# Reshaping a minibinder against GreA

The target was the bacterial transcription elongation factor GreA.

Target sequence: MSEIYMTRETIDKLREELTYLKGKKRREISKAIGNARELGDLKENAEYHAAREEQGFVEARIKVLEDKLSRATVMDKEKFPDDTVCIGVKVTLRDLNKGTEVEYTLVDMVEANFAERKIATTTPIAQGLMGKKVGDIAEIRVPVGILKYEIIRIVRE

Starting minibinder: MTLAERLYFIDSDDLKILNKFLKRAVEGDFNLEQAVKILKKHFKEDEDMKEVVKHLEELLEKFEEDEDIDEDDLKEKIKEIVKEIEEFN

Every structure and binding effect described here was predicted by computation, not measured.

The helical binder began by spanning two regions of GreA. Its Ile17, Phe21, Ile38, His42 and Phe43 gathered around Phe57 on a target helix, while its Asp11, Asp13 and Asp14 paired with the target's nearby Lys68, Arg71 and Arg61. Binder Tyr8, Phe9 and Phe88 covered a largely nonpolar target surface that included Phe114, Ile125 and Pro143. Each round modified the best design so far, the incumbent, and was compared with it.

## Round 1: Glu5Tyr/Asp11Lys/Leu15His

These substitutions were predicted to diminish binding sharply, and no reliable complex emerged. Binder Glu5 and Asp11 had formed salt bridges with target Lys98 and Lys68, respectively. Removing both acids and placing a positive charge near Lys68 may have been costly, though Leu15His could also have contributed.

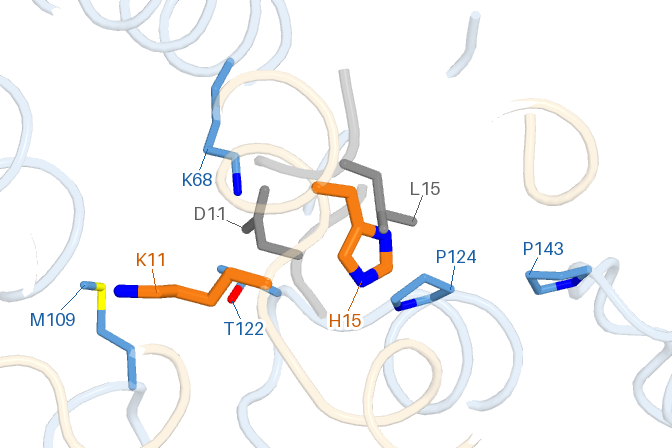
Asp11Lys and Leu15His near target Lys68, Thr122 and Pro124, with old side chains gray, new ones orange and target residues blue. Here and below, any dashes link polar atoms that lie close in one sampled model; a bond that most other predictions lack is treated as absent in the text.

## Round 2: Asp13Leu/Leu15Met/Phe43Asn

Predicted binding diminished, and the binder's placement became uncertain. Leucine could not reproduce binder Asp13's salt bridges to target Lys68 and Arg71, and asparagine removed a ring that had rested on target Phe57. Either loss might have mattered.

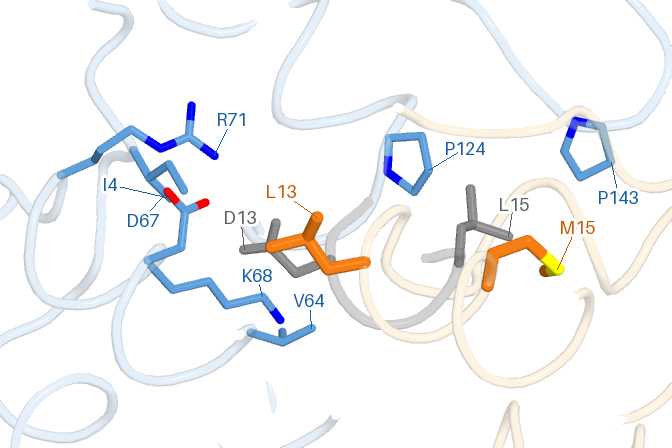
Asp13Leu and Leu15Met with target Lys68, Arg71, Pro124 and Pro143.

## Round 3: Phe21Ala/Phe43Tyr/Phe88Gly

This combination left predicted binding essentially unchanged, so the incumbent stayed. Binder Ala21 had no stable contact, while Tyr43 still lay against target Phe57. Binder Gly88 exchanged the ring's packing for a backbone hydrogen bond to target Pro143. Apparently the rings at 21 and 88 were dispensable in this combination.

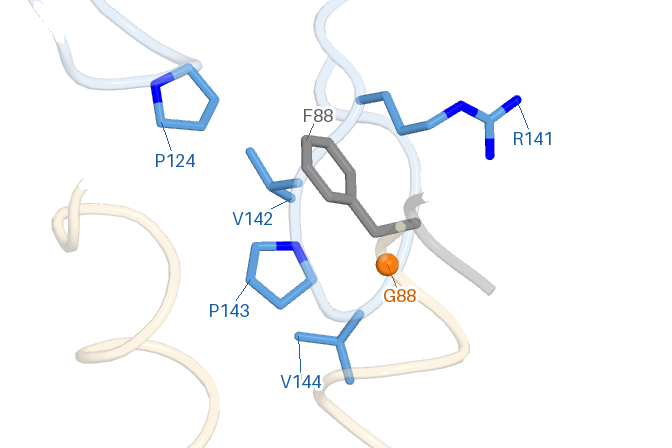
Phe88Gly beside target Pro124, Arg141, Val142 and Pro143.

## Round 4: Phe21Tyr/Lys41Phe/Asp48Tyr

Again, no real change in binding was predicted. Binder Phe41 gave up a salt bridge to target Glu54, but escaped the like charge of target Lys25 and reached Phe57. Binder Tyr21 only grazed that ring, and Tyr48 lost a hydrogen bond to the backbone of target Phe114. Gains and losses may have cancelled.

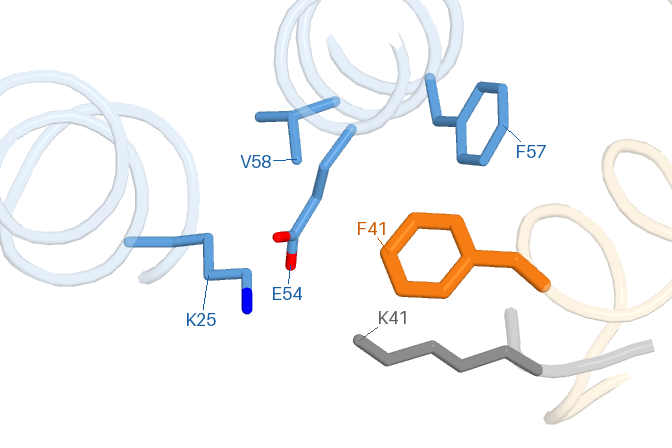
Lys41Phe among target Lys25, Glu54 and Phe57.

## Round 5: Ser12Lys

On its own, Ser12Lys was predicted to leave binding about level, and it was not kept. Serine had hydrogen-bonded to the backbone of target Thr122, whereas lysine merely brushed that residue. The contacts did not explain why this cost so little.

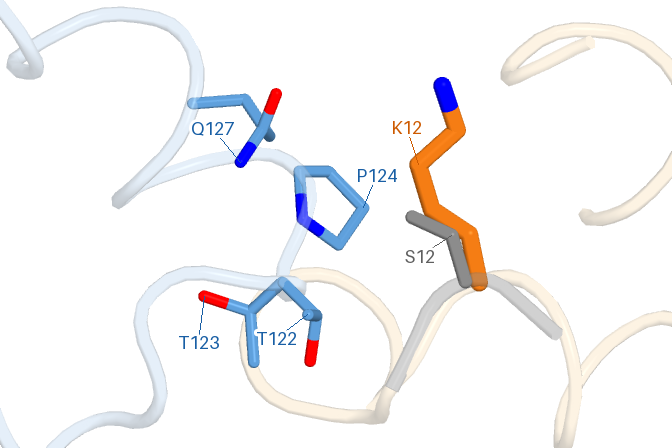
Ser12Lys next to target Thr122, Thr123 and Pro124.

## Round 6: Asp11Glu

Lengthening this acid was predicted to diminish binding greatly, leaving no dependable pose. In its binder loop, Asp11 had engaged both Lys68 and Thr122 of the target. Glutamate preserved the charge, so the position probably required aspartate's shorter reach as well.

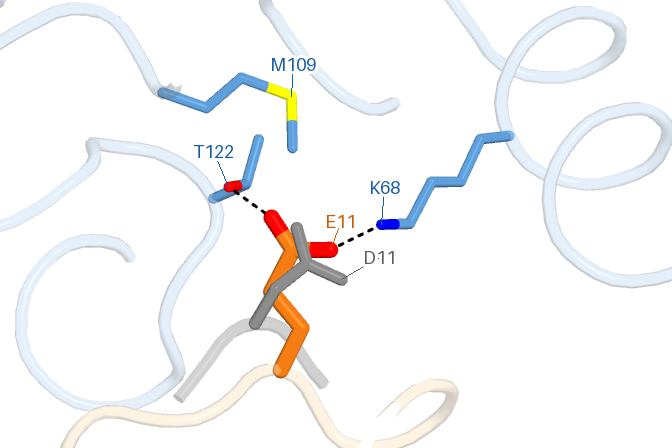
Asp11Glu with target Lys68, Met109 and Thr122.

## Round 7: Asp11Lys/Ile17Met/His42Tyr

A steep fall in predicted binding followed, with no convincing complex. Binder Ile17 and His42 had both touched target Phe57, but the renewed loss of Asp11 could have sufficed, so little was learned about the other two substitutions.

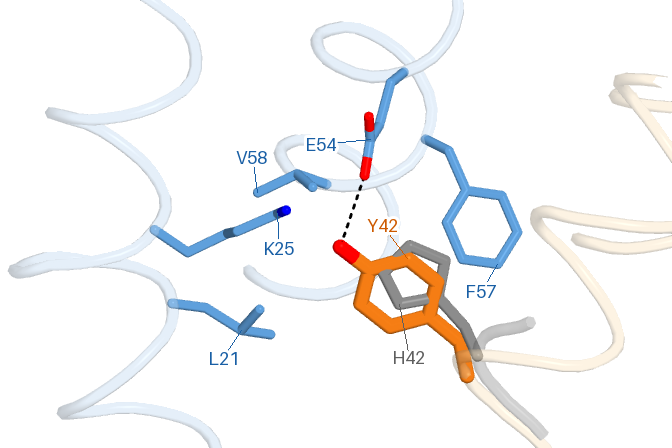
His42Tyr near target Leu21, Glu54, Phe57 and Val58.

## Round 8: His42Arg

Arginine here was predicted to diminish binding severely, and the pose was unresolved. Binder His42 had hydrogen-bonded to target Glu54 while lying against Phe57. A flexible cation near target Lys25 and Arg61 may have been a poor replacement for a ring.

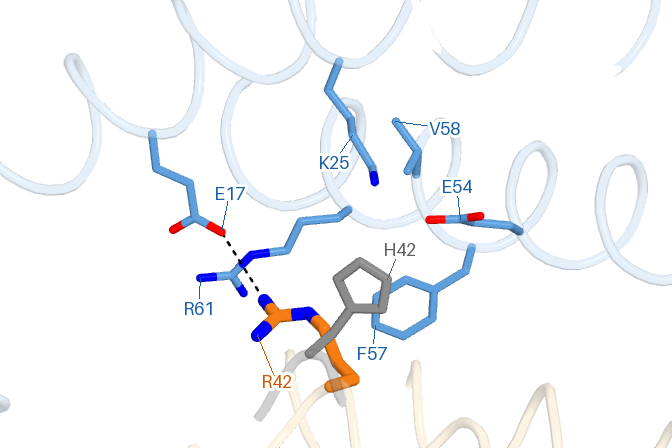
His42Arg amid target Lys25, Glu54, Phe57 and Arg61.

## Round 9: Ile17Leu

This substitution was predicted to boost binding greatly, and the variant became the incumbent. On the binder's second helix, isoleucine had contacted target Phe57, Arg61 and Val64; leucine kept the first two and reached Ala60 instead of Val64. Branching farther from the backbone, leucine may have fitted this surface better, and it generally suits helices well.

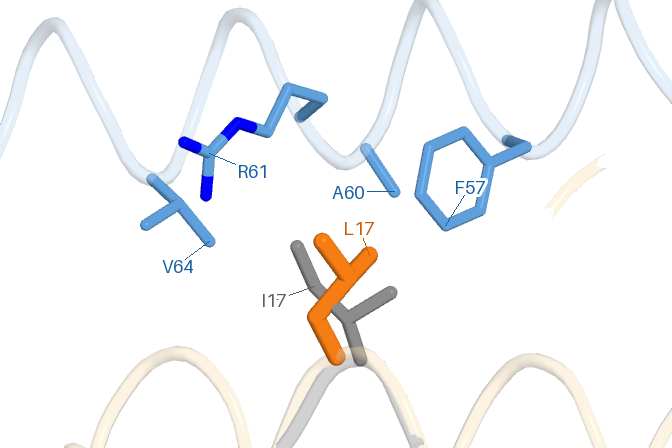
Ile17Leu against target Phe57, Ala60, Arg61 and Val64.

## Round 10: Phe21Tyr/Phe43Glu/Glu84Asp

Binding was predicted to diminish markedly, with no trustworthy pose. Binder Phe21 and Phe43 had flanked target Phe57, and Glu84 had touched target Pro143. Since Phe21Tyr had been tolerated in round 4, a charge beside Phe57 was a plausible culprit, though not an isolated one.

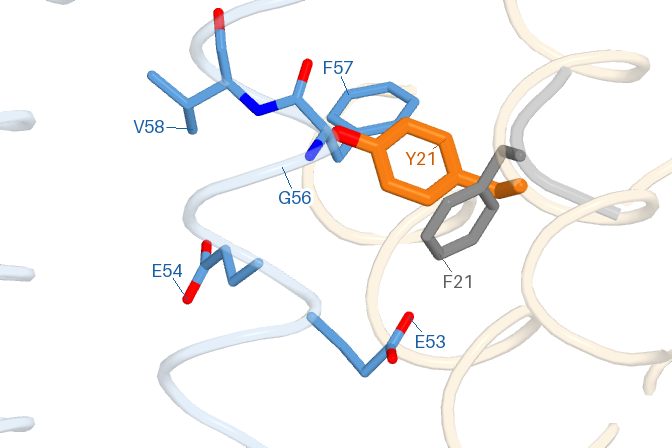
Phe21Tyr near target Glu53, Gly56 and Phe57, with the variant laid onto the earlier design's pose.

## Round 11: His42Tyr/Glu47Leu/Asp48Leu

The trio was predicted to diminish binding substantially. Binder Tyr42 retained the hydrogen bond to target Glu54 and extended its packing to Val58. On the fourth helix, however, Leu47 lost touch with target Asn113, and Leu48 could not hydrogen-bond to target Phe114's backbone. Replacing both acids may have outweighed any benefit from tyrosine.

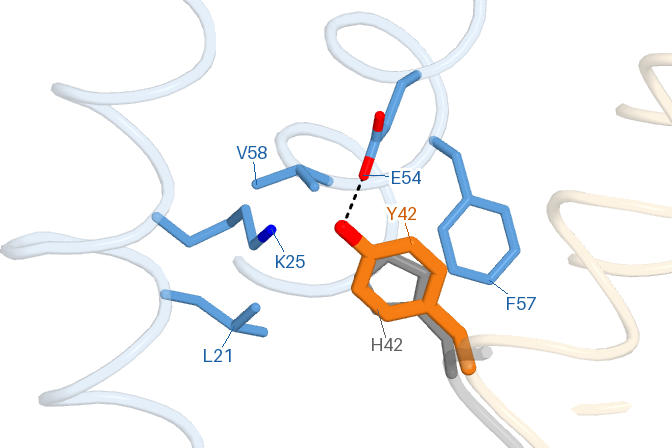
His42Tyr beside target Glu54, Phe57 and Val58.

## Round 12: Phe9Tyr/Leu17Val/Phe21Tyr

Predicted binding diminished heavily, and the binder found no clear placement. Its Phe9 had nestled among target Tyr104, Phe114, Ile119 and Ile125, where an added hydroxyl might have been unwelcome. Valine also shortened the side chain improved in round 9; the effects could not be separated.

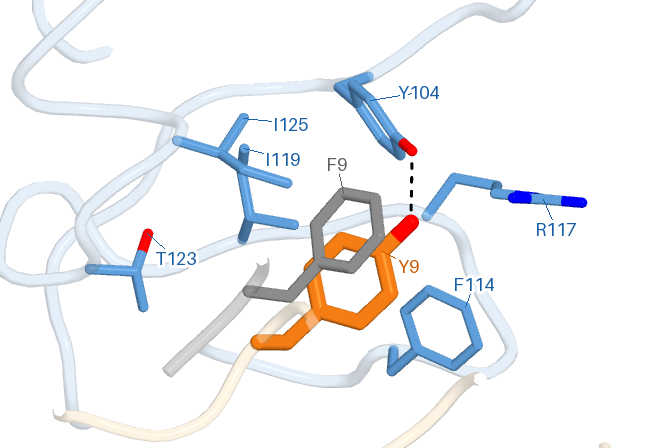
Phe9Tyr among target Tyr104, Phe114, Ile119 and Ile125.

## Round 13: Tyr8Leu/Ser12Lys/Glu87Val

Together these were predicted to boost binding, and all were carried forward. Binder Leu8 packed against target Pro124 and Ile125 instead of Val142 and Leu147, keeping its backbone hydrogen bond to Ile125. Binder Lys12 kept a backbone bond to target Thr122 and lay along Thr123 and Pro124. Binder Val87 spread from target Pro143 to Arg141 and Val142. Better nonpolar coverage was a likely reason, although no single substitution could be credited.

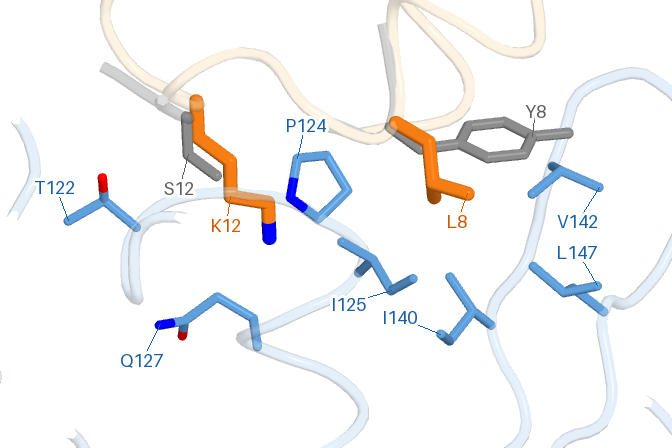
Tyr8Leu and Ser12Lys near target Thr122, Pro124, Ile125 and Val142.

## Round 14: Ile10Tyr/Phe21Tyr/Val87Asp

A large drop in binding was predicted, without a credible pose. Aspartate put a charge where binder Val87 had covered target Val142 and Pro143. Tyrosine may also have crowded the target's Thr122–Pro124 stretch, which binder Ile10 had only skimmed.

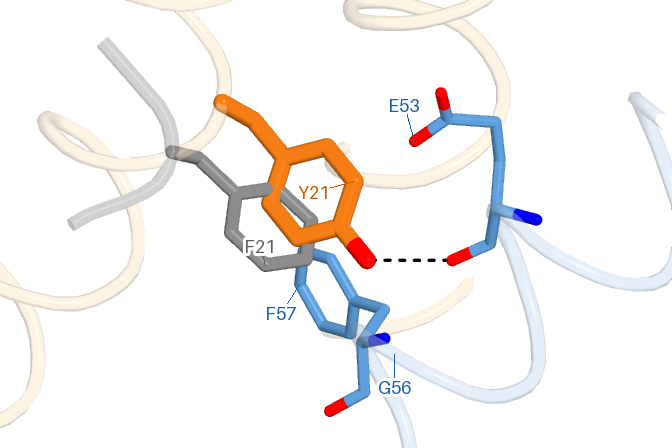
Phe21Tyr with target Glu53, Gly56 and Phe57.

## Round 15: Gln34Asn/Ile38Ala/His42Tyr

This set was predicted to boost binding and became the incumbent. Binder Tyr42 kept the hydrogen bond to target Glu54 and packed across Leu21, Phe57, Val58 and Arg61. Binder Ala38 touched only Phe57, and Asn34 hydrogen-bonded to target Glu53, though binder Arg24 lost its salt bridge there. Shrinking position 38 may have made room for tyrosine, but that pairing was never tested alone.

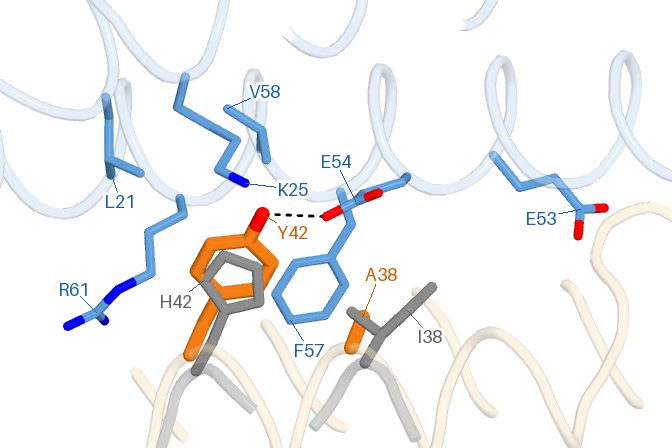
His42Tyr and Ile38Ala around target Leu21, Glu54, Phe57 and Arg61.

## Round 16: Phe9Asn

Asparagine was predicted to diminish binding drastically. It hydrogen-bonded to the backbone of target Lys118 and Ala120 but lost contact with Tyr104 and Ile125. Binder Leu8, Asp11 and Lys12 also lost hydrogen bonds, suggesting that the phenyl ring had helped seat the whole segment.

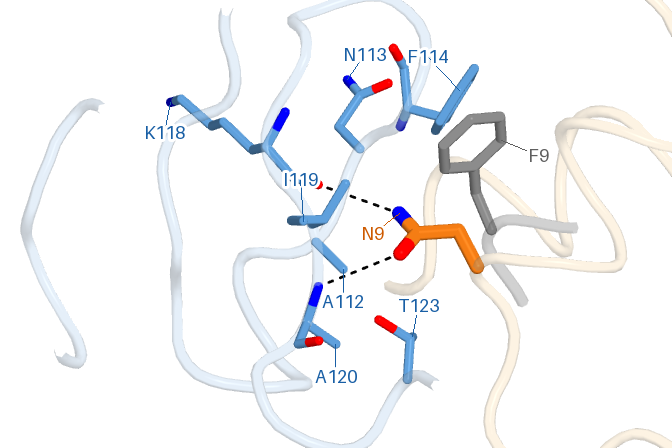
Phe9Asn beside target Phe114, Lys118, Ile119 and Ala120.

## Round 17: Asp13Leu

Tested alone, this substitution was predicted to diminish binding strongly. Binder Leu13 touched target Asp67 and Lys68, but the salt bridges to Lys68 and Arg71 vanished. Those attractions had apparently outweighed any repulsion from Asp67.

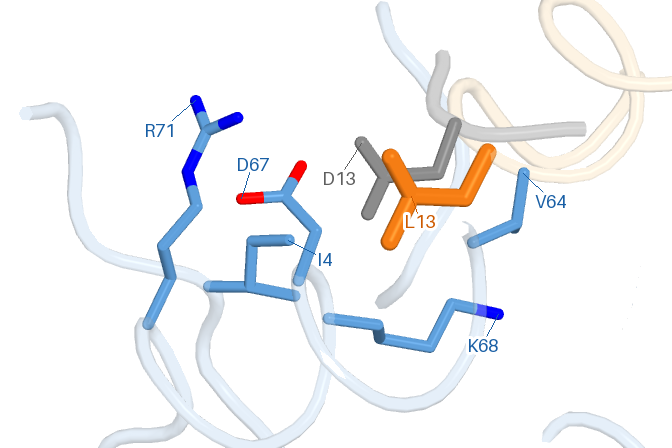
Asp13Leu facing target Asp67, Lys68 and Arg71.

## What GreA wants from a binder

The best design came from round 15 and carried Tyr8Leu/Ser12Lys/Ile17Leu/Gln34Asn/Ile38Ala/His42Tyr/Glu87Val. It was predicted to bind far better than the starting design, with a confidently modelled interface.

Final sequence: MTLAERLLFIDKDDLKLLNKFLKRAVEGDFNLENAVKALKKYFKEDEDMKEVVKHLEELLEKFEEDEDIDEDDLKEKIKEIVKEIEVFN

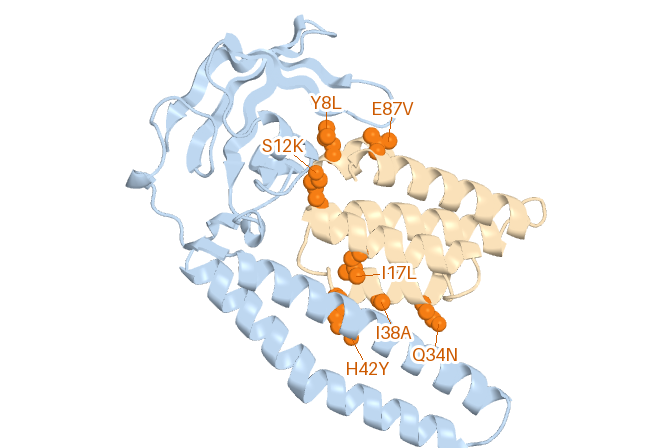
The final complex, with the target pale blue, the binder pale orange and side chains that differ from the start as orange spheres.

On the target's helical face, the predictions favored leucine at binder position 17, against Ala60, Arg61 and Val64. At binder position 42 they favored a hydrogen-bonding ring between target Glu54 and Phe57, with tyrosine succeeding alongside Ala38 and Asn34. At the target's basic patch of Lys68 and Arg71, they favored aspartate at binder positions 11 and 13.

On the target's nonpolar surface, the predictions favored phenylalanine at binder position 9 and, as a group, Leu8, Lys12 and Val87 along the target stretches Thr122–Ile125 and Arg141–Pro143.

The clearest changes to avoid were lengthening binder Asp11, making position 13 nonpolar, putting arginine at 42, and trading the ring at 9 for a small polar side chain, even one that made new hydrogen bonds.